The target is UPF0235 protein CM15mP3_10440 from Candidatus Poseidoniales, or possibly one domain of it: MEFYDCLQNTLSGAILIAVHVTPGAKHSGILGYDRWTKNLRIAVRAQAEGGKANNAVIHVLAELLNVAKSNLEITAGQRTRSKKIMISDCDIQLIKKALDRILS

The starting binder is a nanobody, numbered sequentially along the chain rather than by an antibody scheme: QVQLQESGGGLVQSGGSLRLSCAASRNGPIFMVMGWYRQAPGNQRELVASIEIVGDTDYVDSVKGRFTISRDIAENTVYLQMNSLNPEDTAVYYCKGDRSVNMREYEYWGKGTQVTVSS

The two are predicted to dock like this:
């Protein structure tokens, strides 16, 4: 599936997921996959300030991917809408299966 | 194909309780928002309760404190616990799911389940 291109394996065995975050949205959730940027597009109700949007993105991903919040860490783009998020202790095939249910 | 299947409706006496369930296919799409709507004869369909992925809920005022919406994302199911029912709660209850795919919004409806509250 083309949208798997938002995922990268790392040398440590963790998985990176590329996302673009829209803060202040009416509803939290996944808007789709952007094939040009290879980002998963995520909306959150939280506003951008004070790290609120970052916390909300972690919460949405944890619920949708069925992973613990403690296994998710923003590793790039802390202060920007385009972010890289590390997923620890998870099989990439389980993440791909979750993306299929979200984006297919 | 997305299908929503309601269950748990029926006849109950005033003051009683019912629990509605709405299941989508276990391997089916995950919805951004799920909710319950109801329609009594002669009335328009109205929102009863909704729940988002991260657990945020909304309720119509007439059911606050009596009804509780909950969701199991892994089981692709939404529930409505209805306590302290009264005859004004009599309606067909519909499950609704909303999702976004390729930045387009889609809504899906169940066929409904009848709830009848006798005095």
């Amino acid at each position: 599936m083309e949208f798997y291109d938002c995922l990268q394996n790392t040398l440590s065995g963790a998985i990176l997921i590329a996302v673009h975050v829209t803060p202040g949205a009416k509803h939290s959730g996944i808007l789709g996959y952007d094939r040009w940027t290879k980002n998963l597009r995520i909306a959150v109700r939280a506003q951008a300030e004070g790290g609120k949007a970052n916390n909300a993105v972690i919460h949405v991903l944890a619920e949708l991917l069925n992973v613990a919040k403690s296994n998710l860490e923003i590793t790039a783009g802390q202060r920007t809408r385009s972010k890289k998020i590390m997923i620890s202790d998870c099989d990439i095939q389980l993440i791909k299966k979750a993306l299929d249910r979200i984006l297919s | 194909q997305v299908q929503l299947q309601e269950s748990g409706g029926g006849l109950v006496q005033s003051g009683g309780s019912l629990r509605l369930s709405c299941a989508a296919s276990r391997n089916g799409p995950i919805f951004m928002v799920m909710g319950w709507y109801r329609q009594a004869p002669g009335n328009q369909r109205e929102l009863v309760a909704s729940i988002e992925i991260v657990g945020d809920t909304d309720y119509v005022d007439s059911v606050k404190g009596r009804f509780t919406i909950s969701r199991d994302i892994a089981e692709n199911t939404v529930y409505l616990q209805m306590n302290s029912l009264n005859p004004e709660d009599t309606a067909v209850y519909y499950c609704k799911g909303d999702r976004s795919v390729n930045m387009r919004e889609y809504e899906y409806w169940g066929k409904g389940t009848q709830v009848t509250v006798s005095s």

The site comprises the target's loop and strand from His27 to Gly32, nearby Arg41 and Arg45, a helix face from His59 to Leu64, and the chain's end from Arg101 to Ser104. All three binding loops of the nanobody, CDR1 to CDR3, reach it. Every structure and outcome here is a model's prediction, untested by experiment. Each trial alters the best design so far, called the reference.

Q: What do Arg99Leu/Val101Met in CDR3 do to the starting design?

A: They make a poorer predicted binder. Binder Arg99 originally hydrogen-bonds to the backbone of target Ile102 and Ser104, which a leucine side chain cannot do, while Val101 grazes target Leu31 and Leu103. The variant cannot be placed reliably, so the cause is uncertain.

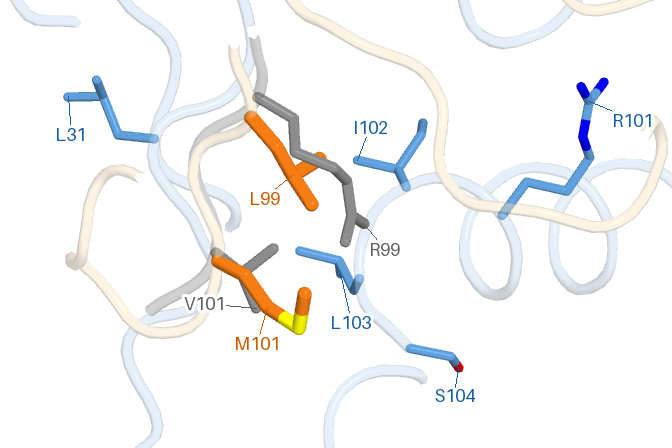
Arg99Leu/Val101Met near target Leu31, Ile102 and Ser104, with old side chains gray, new ones orange and target residues blue. These views use one predicted model apiece and draw its polar contacts as dashes; some don't hold up in repeat predictions, and the text doesn't count them.

Q: What about Ser100Thr/Val101Leu in the same loop?

A: The modelled interaction gets stronger, and this becomes the reference. Binder Leu101 lies along target His27, Ser28, Gly29 and Leu31 and pairs its backbone with target Ile30. Thr100 gives up serine's hydrogen bond to target Leu31, while binder Met32 gains contact with target Ile30 and Leu64. The added packing may outweigh the losses, though neither substitution is tested alone.

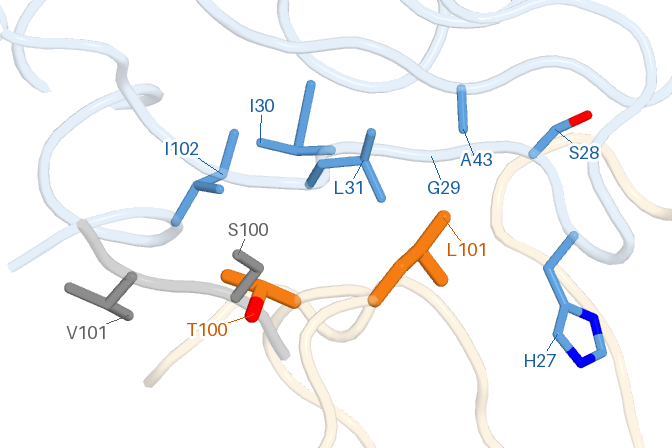
Ser100Thr/Val101Leu beside target His27 to Leu31, with the old binder laid onto the new pose.

Q: How does Ile30Leu/Leu101Thr, spanning CDR1 and CDR3, compare?

A: It is a far poorer predicted binder. Binder Leu30 keeps the backbone bond to target Arg101 but loses target Ile102. Thr101 leaves the target's His27 to Leu31 stretch and hydrogen-bonds to the backbone of target Leu103. Binder Met32 also loses target Leu64 and Ile102, suggesting that less hydrophobic surface is buried.

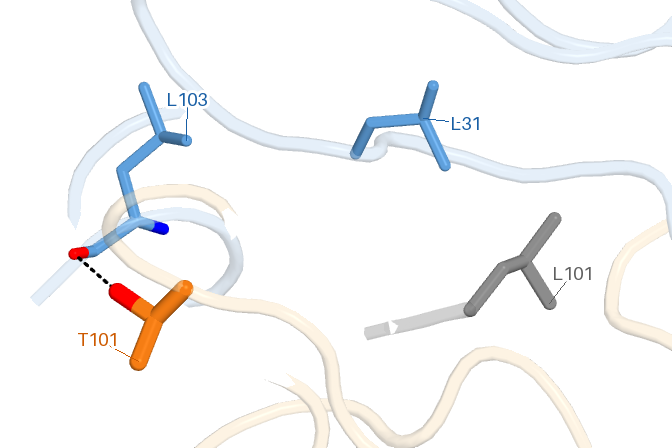
Leu101Thr near target Leu31 and Leu103, with the old binder laid onto the new pose.

Q: What if Glu52Asp/Ile53Val shorten two CDR2 side chains?

A: The pair is computed to be favorable and is carried forward. Binder Asp52 keeps the hydrogen bond to the backbone of target Ser28 and settles against that residue, giving up glutamate's links to target His27 and Arg45. Val53 still meets target Leu64. Shorter side chains may fit more comfortably here.

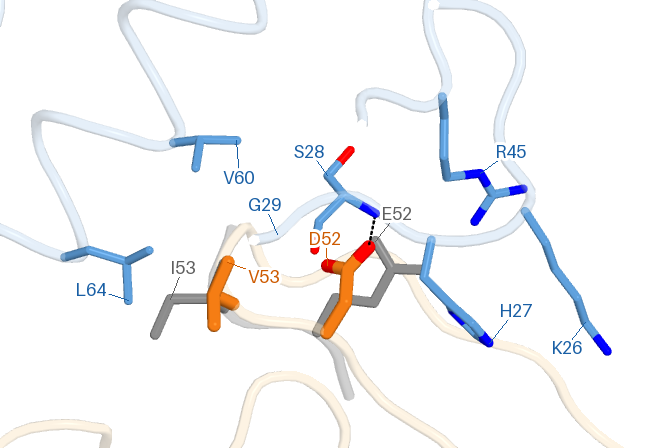
Glu52Asp/Ile53Val among target His27, Ser28, Arg45 and Leu64.

Q: Does Gly28Ala/Met103Glu, in CDR1 and CDR3, change anything?

A: Predicted binding is about the same, so the reference stays. Binder Ala28 loses glycine's backbone bond to target Arg101, apparently at little cost. Binder position 103 has no lasting contact with either side chain, which may explain why it tolerates a charge.

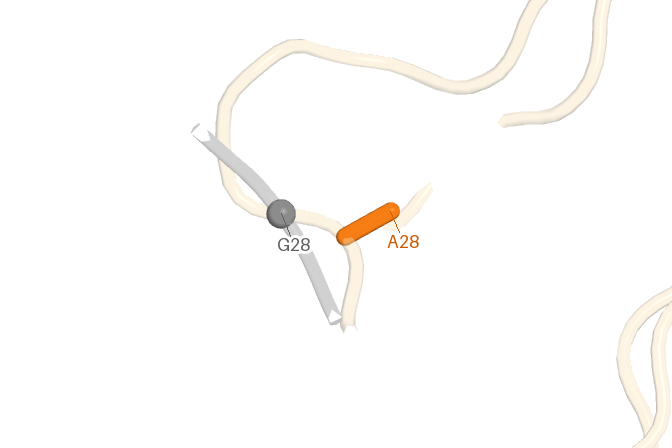
Gly28Ala, with no target residue close enough to draw.

Q: What follows from Gly28Asp/Leu101Asp/Asn102His?

A: The modelled interaction is essentially unchanged, and none is kept. Binder Asp28 retains the backbone bond to target Arg101, and His102 loses only glancing contacts. Asp101 abandons leucine's packing and backbone bond, yet binder Thr100 and Met103 now rest on target Leu31, perhaps compensating.

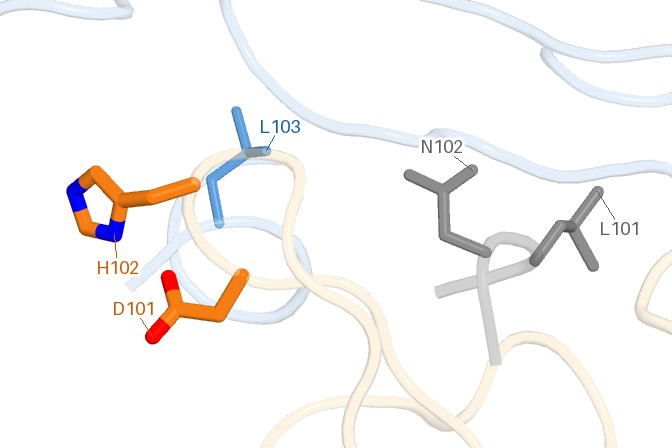
Leu101Asp/Asn102His near target Leu103, with the old binder laid onto the new pose.

Q: How do Met32Asn/Thr100Leu, in CDR1 and CDR3, fare?

A: They are computed to be unfavorable. Binder Met32 spans target Gly29, Ile30, Leu64 and Ile102, a largely hydrophobic patch. The shorter, polar Asn32 keeps target Gly29 and bonds to the backbone of target Ile30, but misses the other two. Leu100 packs against target Leu31, which seems insufficient compensation.

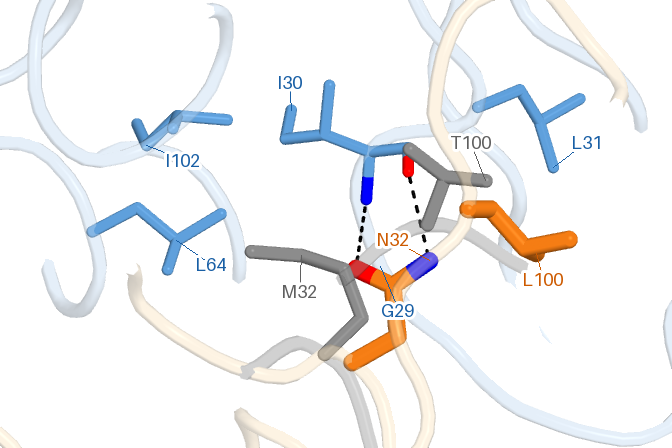
Met32Asn/Thr100Leu with target Gly29, Ile30, Leu31, Leu64 and Ile102.

Q: And Thr57Ile/Leu101Met, in CDR2 and CDR3?

A: This is a comparable predicted binder, and the reference stands. Binder position 57 loses only a faint touch on target Arg45. Met101 merely brushes target Leu31 and Leu103, while binder Thr100 again moves onto target Leu31. Leucine's extensive contacts thus appear replaceable.

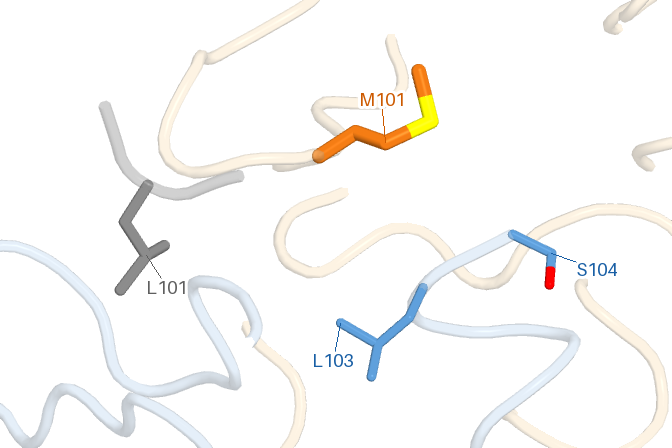
Leu101Met near target Leu103 and Ser104, with the old binder laid onto the new pose.

Q: What happens with Val53Ser/Arg99Phe/Leu101Tyr?

A: The modelled interaction gets much weaker. Binder Ser53 still touches target Leu64, but Phe99 cannot make arginine's hydrogen bonds to the target's last residues, and Tyr101 loses leucine's hold on the strand. Binder Met32 shifts off target Ile30 and Leu64. The two rings may fit poorly and displace neighboring contacts.

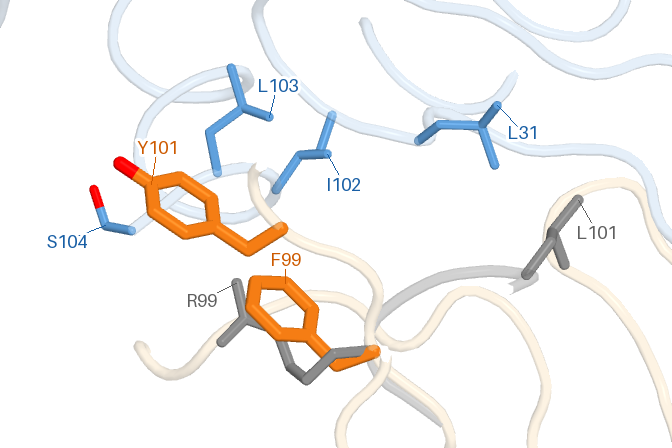
Arg99Phe/Leu101Tyr near target Leu31, Ile102 and Leu103, with the old binder laid onto the new pose.

Q: Where does Gly55Ser/Tyr106Phe, in CDR2 and CDR3, lead?

A: It gives a better predicted binder, the new reference. Neither position holds a consistent contact before or after. Binder Asp56 regains a salt bridge with target Arg45, possibly through a change in loop shape, but direct contacts do not explain the result.

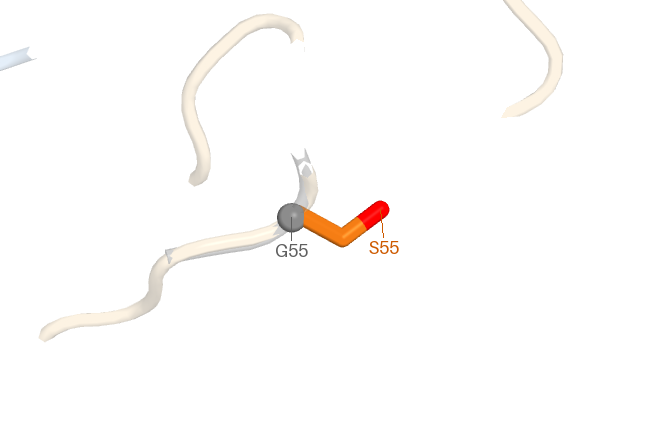
Gly55Ser, with no target residue close enough to draw.

Q: What do Asp52Tyr/Val53Asn do in CDR2?

A: They are computed to be strongly unfavorable. Binder Tyr52 leans on target His27 and loses aspartate's bond to the target Ser28 backbone. Asn53 brings a polar amide against hydrophobic target Val60 and Leu64, and binder Val54 slips from target His59 and Val60 to Glu63. Bulk at 52 and the mismatch at 53 could both contribute.

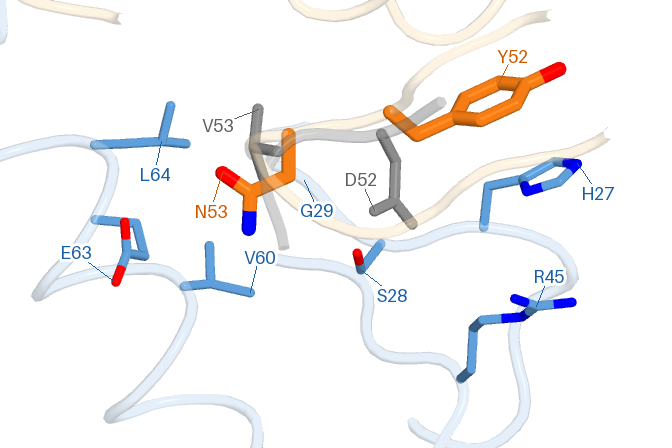
Asp52Tyr/Val53Asn among target His27, Ser28, Val60 and Leu64.

Q: How does Gly28Ala/Phe31Leu/Arg99Leu, across CDR1 and CDR3, turn out?

A: The modelled interaction gets stronger, and all three enter the reference. Binder Ala28 and Leu99 lose their predecessors' hydrogen bonds, and binder position 31 stays out of regular contact. Elsewhere, framework Ala74 gains a backbone bond to target Arg101, and binder Met103 reaches target Gly32 and Tyr33. The benefit seems indirect and cannot be assigned to one substitution.

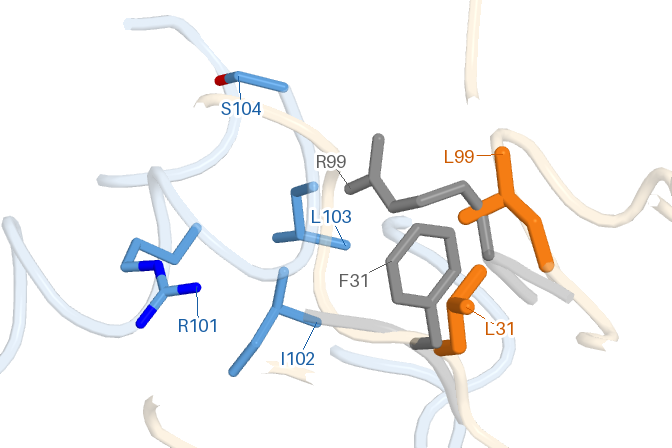
Phe31Leu/Arg99Leu with target Arg101 to Ser104.

Q: What about Thr57Met/Asn102Leu, two polar side chains made hydrophobic?

A: The result is a poorer predicted binder. Binder Met57 finds no stable partner, and Leu102, like asparagine, only grazes target Leu31. These contacts explain little, although neighboring binder Met103 loses target Tyr33 and Asp34.

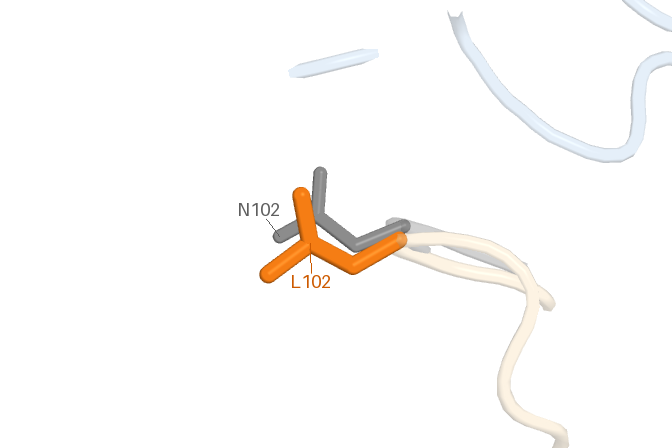
Asn102Leu, with no target residue close enough to draw.

Q: What comes of Val54Ile/Leu99Arg/Met103Gly?

A: The set is computed to be favorable and becomes the reference. Binder Ile54 keeps target His59 and Val60 and, one carbon larger, also reaches target Ser28. Arg99 again bonds to the backbone of target Ile102 and Ser104. Gly103 surrenders methionine's strand contacts, but binder Asn102 now pairs with the backbone of target Leu31, and binder Ile30 and Met32 gain target Ile102. Any of these changes may contribute.

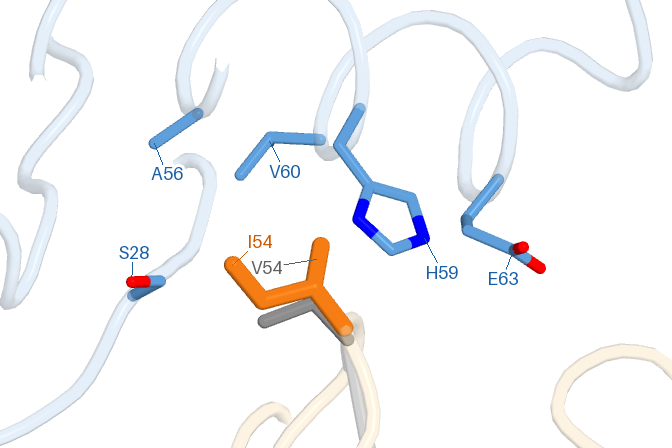
Val54Ile beside target Ser28, His59 and Val60.

Q: How does the design respond to Asp52Glu/Leu101Ile/Asn102Leu?

A: Its modelled interaction gets far weaker. Binder Glu52 trades target Ser28 for His27 and Arg45, and Ile101 touches target Leu31 as well as Leu103. Leu102 keeps the backbone pairing but lacks the amide that hydrogen-bonds to target Arg41 and the Tyr33 backbone. Binder Met32 also leaves target Gly29, Ile30 and Leu64. These losses plausibly outweigh the new salt bridges to target Arg45.

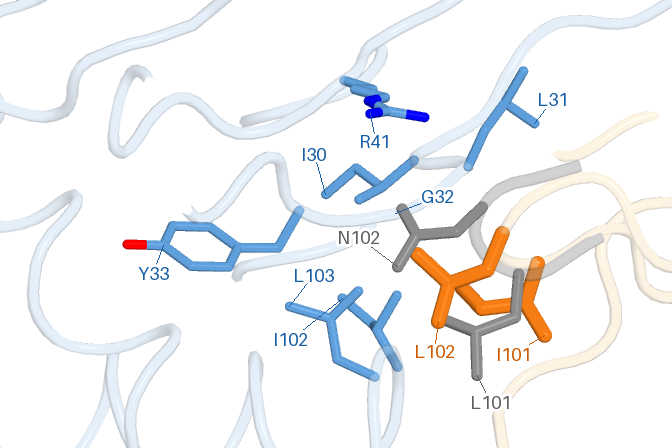
Leu101Ile/Asn102Leu with target Leu31, Tyr33, Arg41 and Leu103.

Q: What is the effect of Ile30Leu/Thr100Val?

A: It is computed to be unfavorable. Binder Leu30 retains the contacts with target Arg101 and Ile102, and Val100 sits on target Leu31 as threonine does, so the contacts offer no explanation. Both trials containing Ile30Leu lose ground, but neither isolates it.

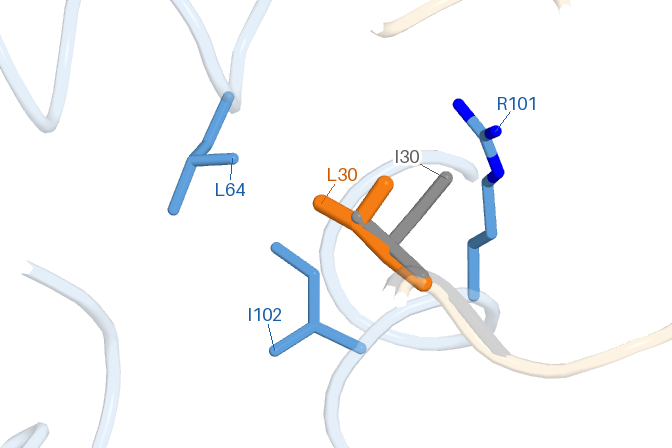
Ile30Leu near target Leu64, Arg101 and Ile102.

Q: What happens with Asp52Lys/Asp58Gly/Leu101Phe?

A: The variant is a much poorer predicted binder, and its placement is unreliable. In the reference, binder Asp52 bonds to target Ser28, Asp58 forms a salt bridge with target Arg45, and Leu101 rests on target Leu103. Removing two acids and adding lysine near an arginine may be electrostatically costly, though the phenylalanine could also matter.

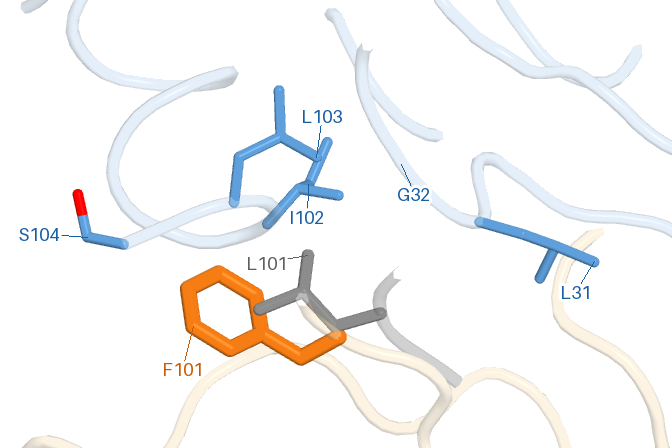
Leu101Phe near target Leu31 and Leu103, with the variant laid onto the earlier design's pose.

Q: What if Ile54Val/Leu101Val/Phe106Tyr restore three starting residues?

A: The modelled interaction gets weaker. Binder Val54 no longer reaches target Ser28, Val101 exchanges packing on target Leu103 for faint contacts, and Tyr106 remains unengaged. The shorter valines probably fill their sites less well.

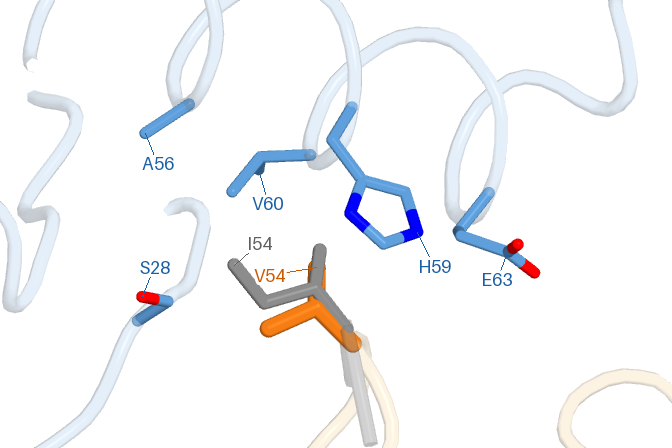
Ile54Val beside target Ser28, His59 and Val60.

The best design overall, a far better predicted binder than the start, carries Gly28Ala/Phe31Leu/Glu52Asp/Ile53Val/Val54Ile/Gly55Ser/Ser100Thr/Val101Leu/Met103Gly/Tyr106Phe and has a confidently modelled interface.

Its sequence is: QVQLQESGGGLVQSGGSLRLSCAASRNAPILMVMGWYRQAPGNQRELVASIDVISDTDYVDSVKGRFTISRDIAENTVYLQMNSLNPEDTAVYYCKGDRTLNGREFEYWGKGTQVTVSS

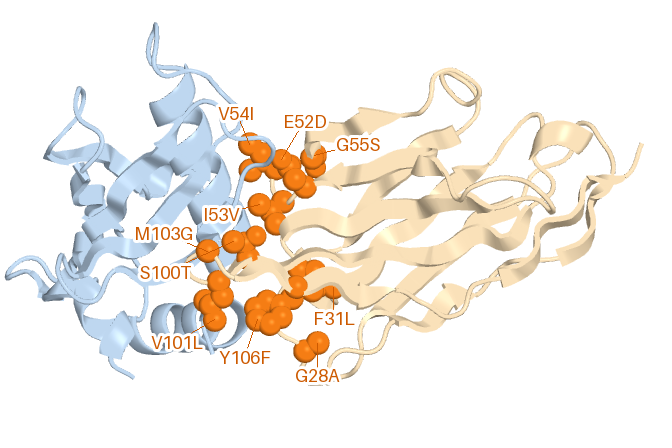
The whole final complex, target pale blue and binder pale orange, with side chains that differ from the start as orange spheres.

Because substitutions come in groups, the preferences at single positions are inferences. In CDR1, the predictions favor hydrophobic side chains: binder Ile30 against target Arg101 and Ile102, and Met32 across target Gly29, Ile30, Leu64 and Ile102. In CDR2, they favor a short acid at 52 for the target Ser28 backbone, aliphatic Val53 and Ile54 on the target helix, and aspartates at 56 and 58 near target Arg45.

In CDR3, they favor Thr100 and Leu101 against target Leu31 and Leu103, and, with glycine at 103, an Asn102 that hydrogen-bonds along the target strand. Binder Arg99 ties down the target's chain end, although one improved design does without it, and position 101 accepts some replacements. The predictions argue against combinations that put a bulky or positive residue at 52, polar residues at 32 or 53, or aromatic rings at 99 or 101, and against changes that draw Met32 off its hydrophobic patch.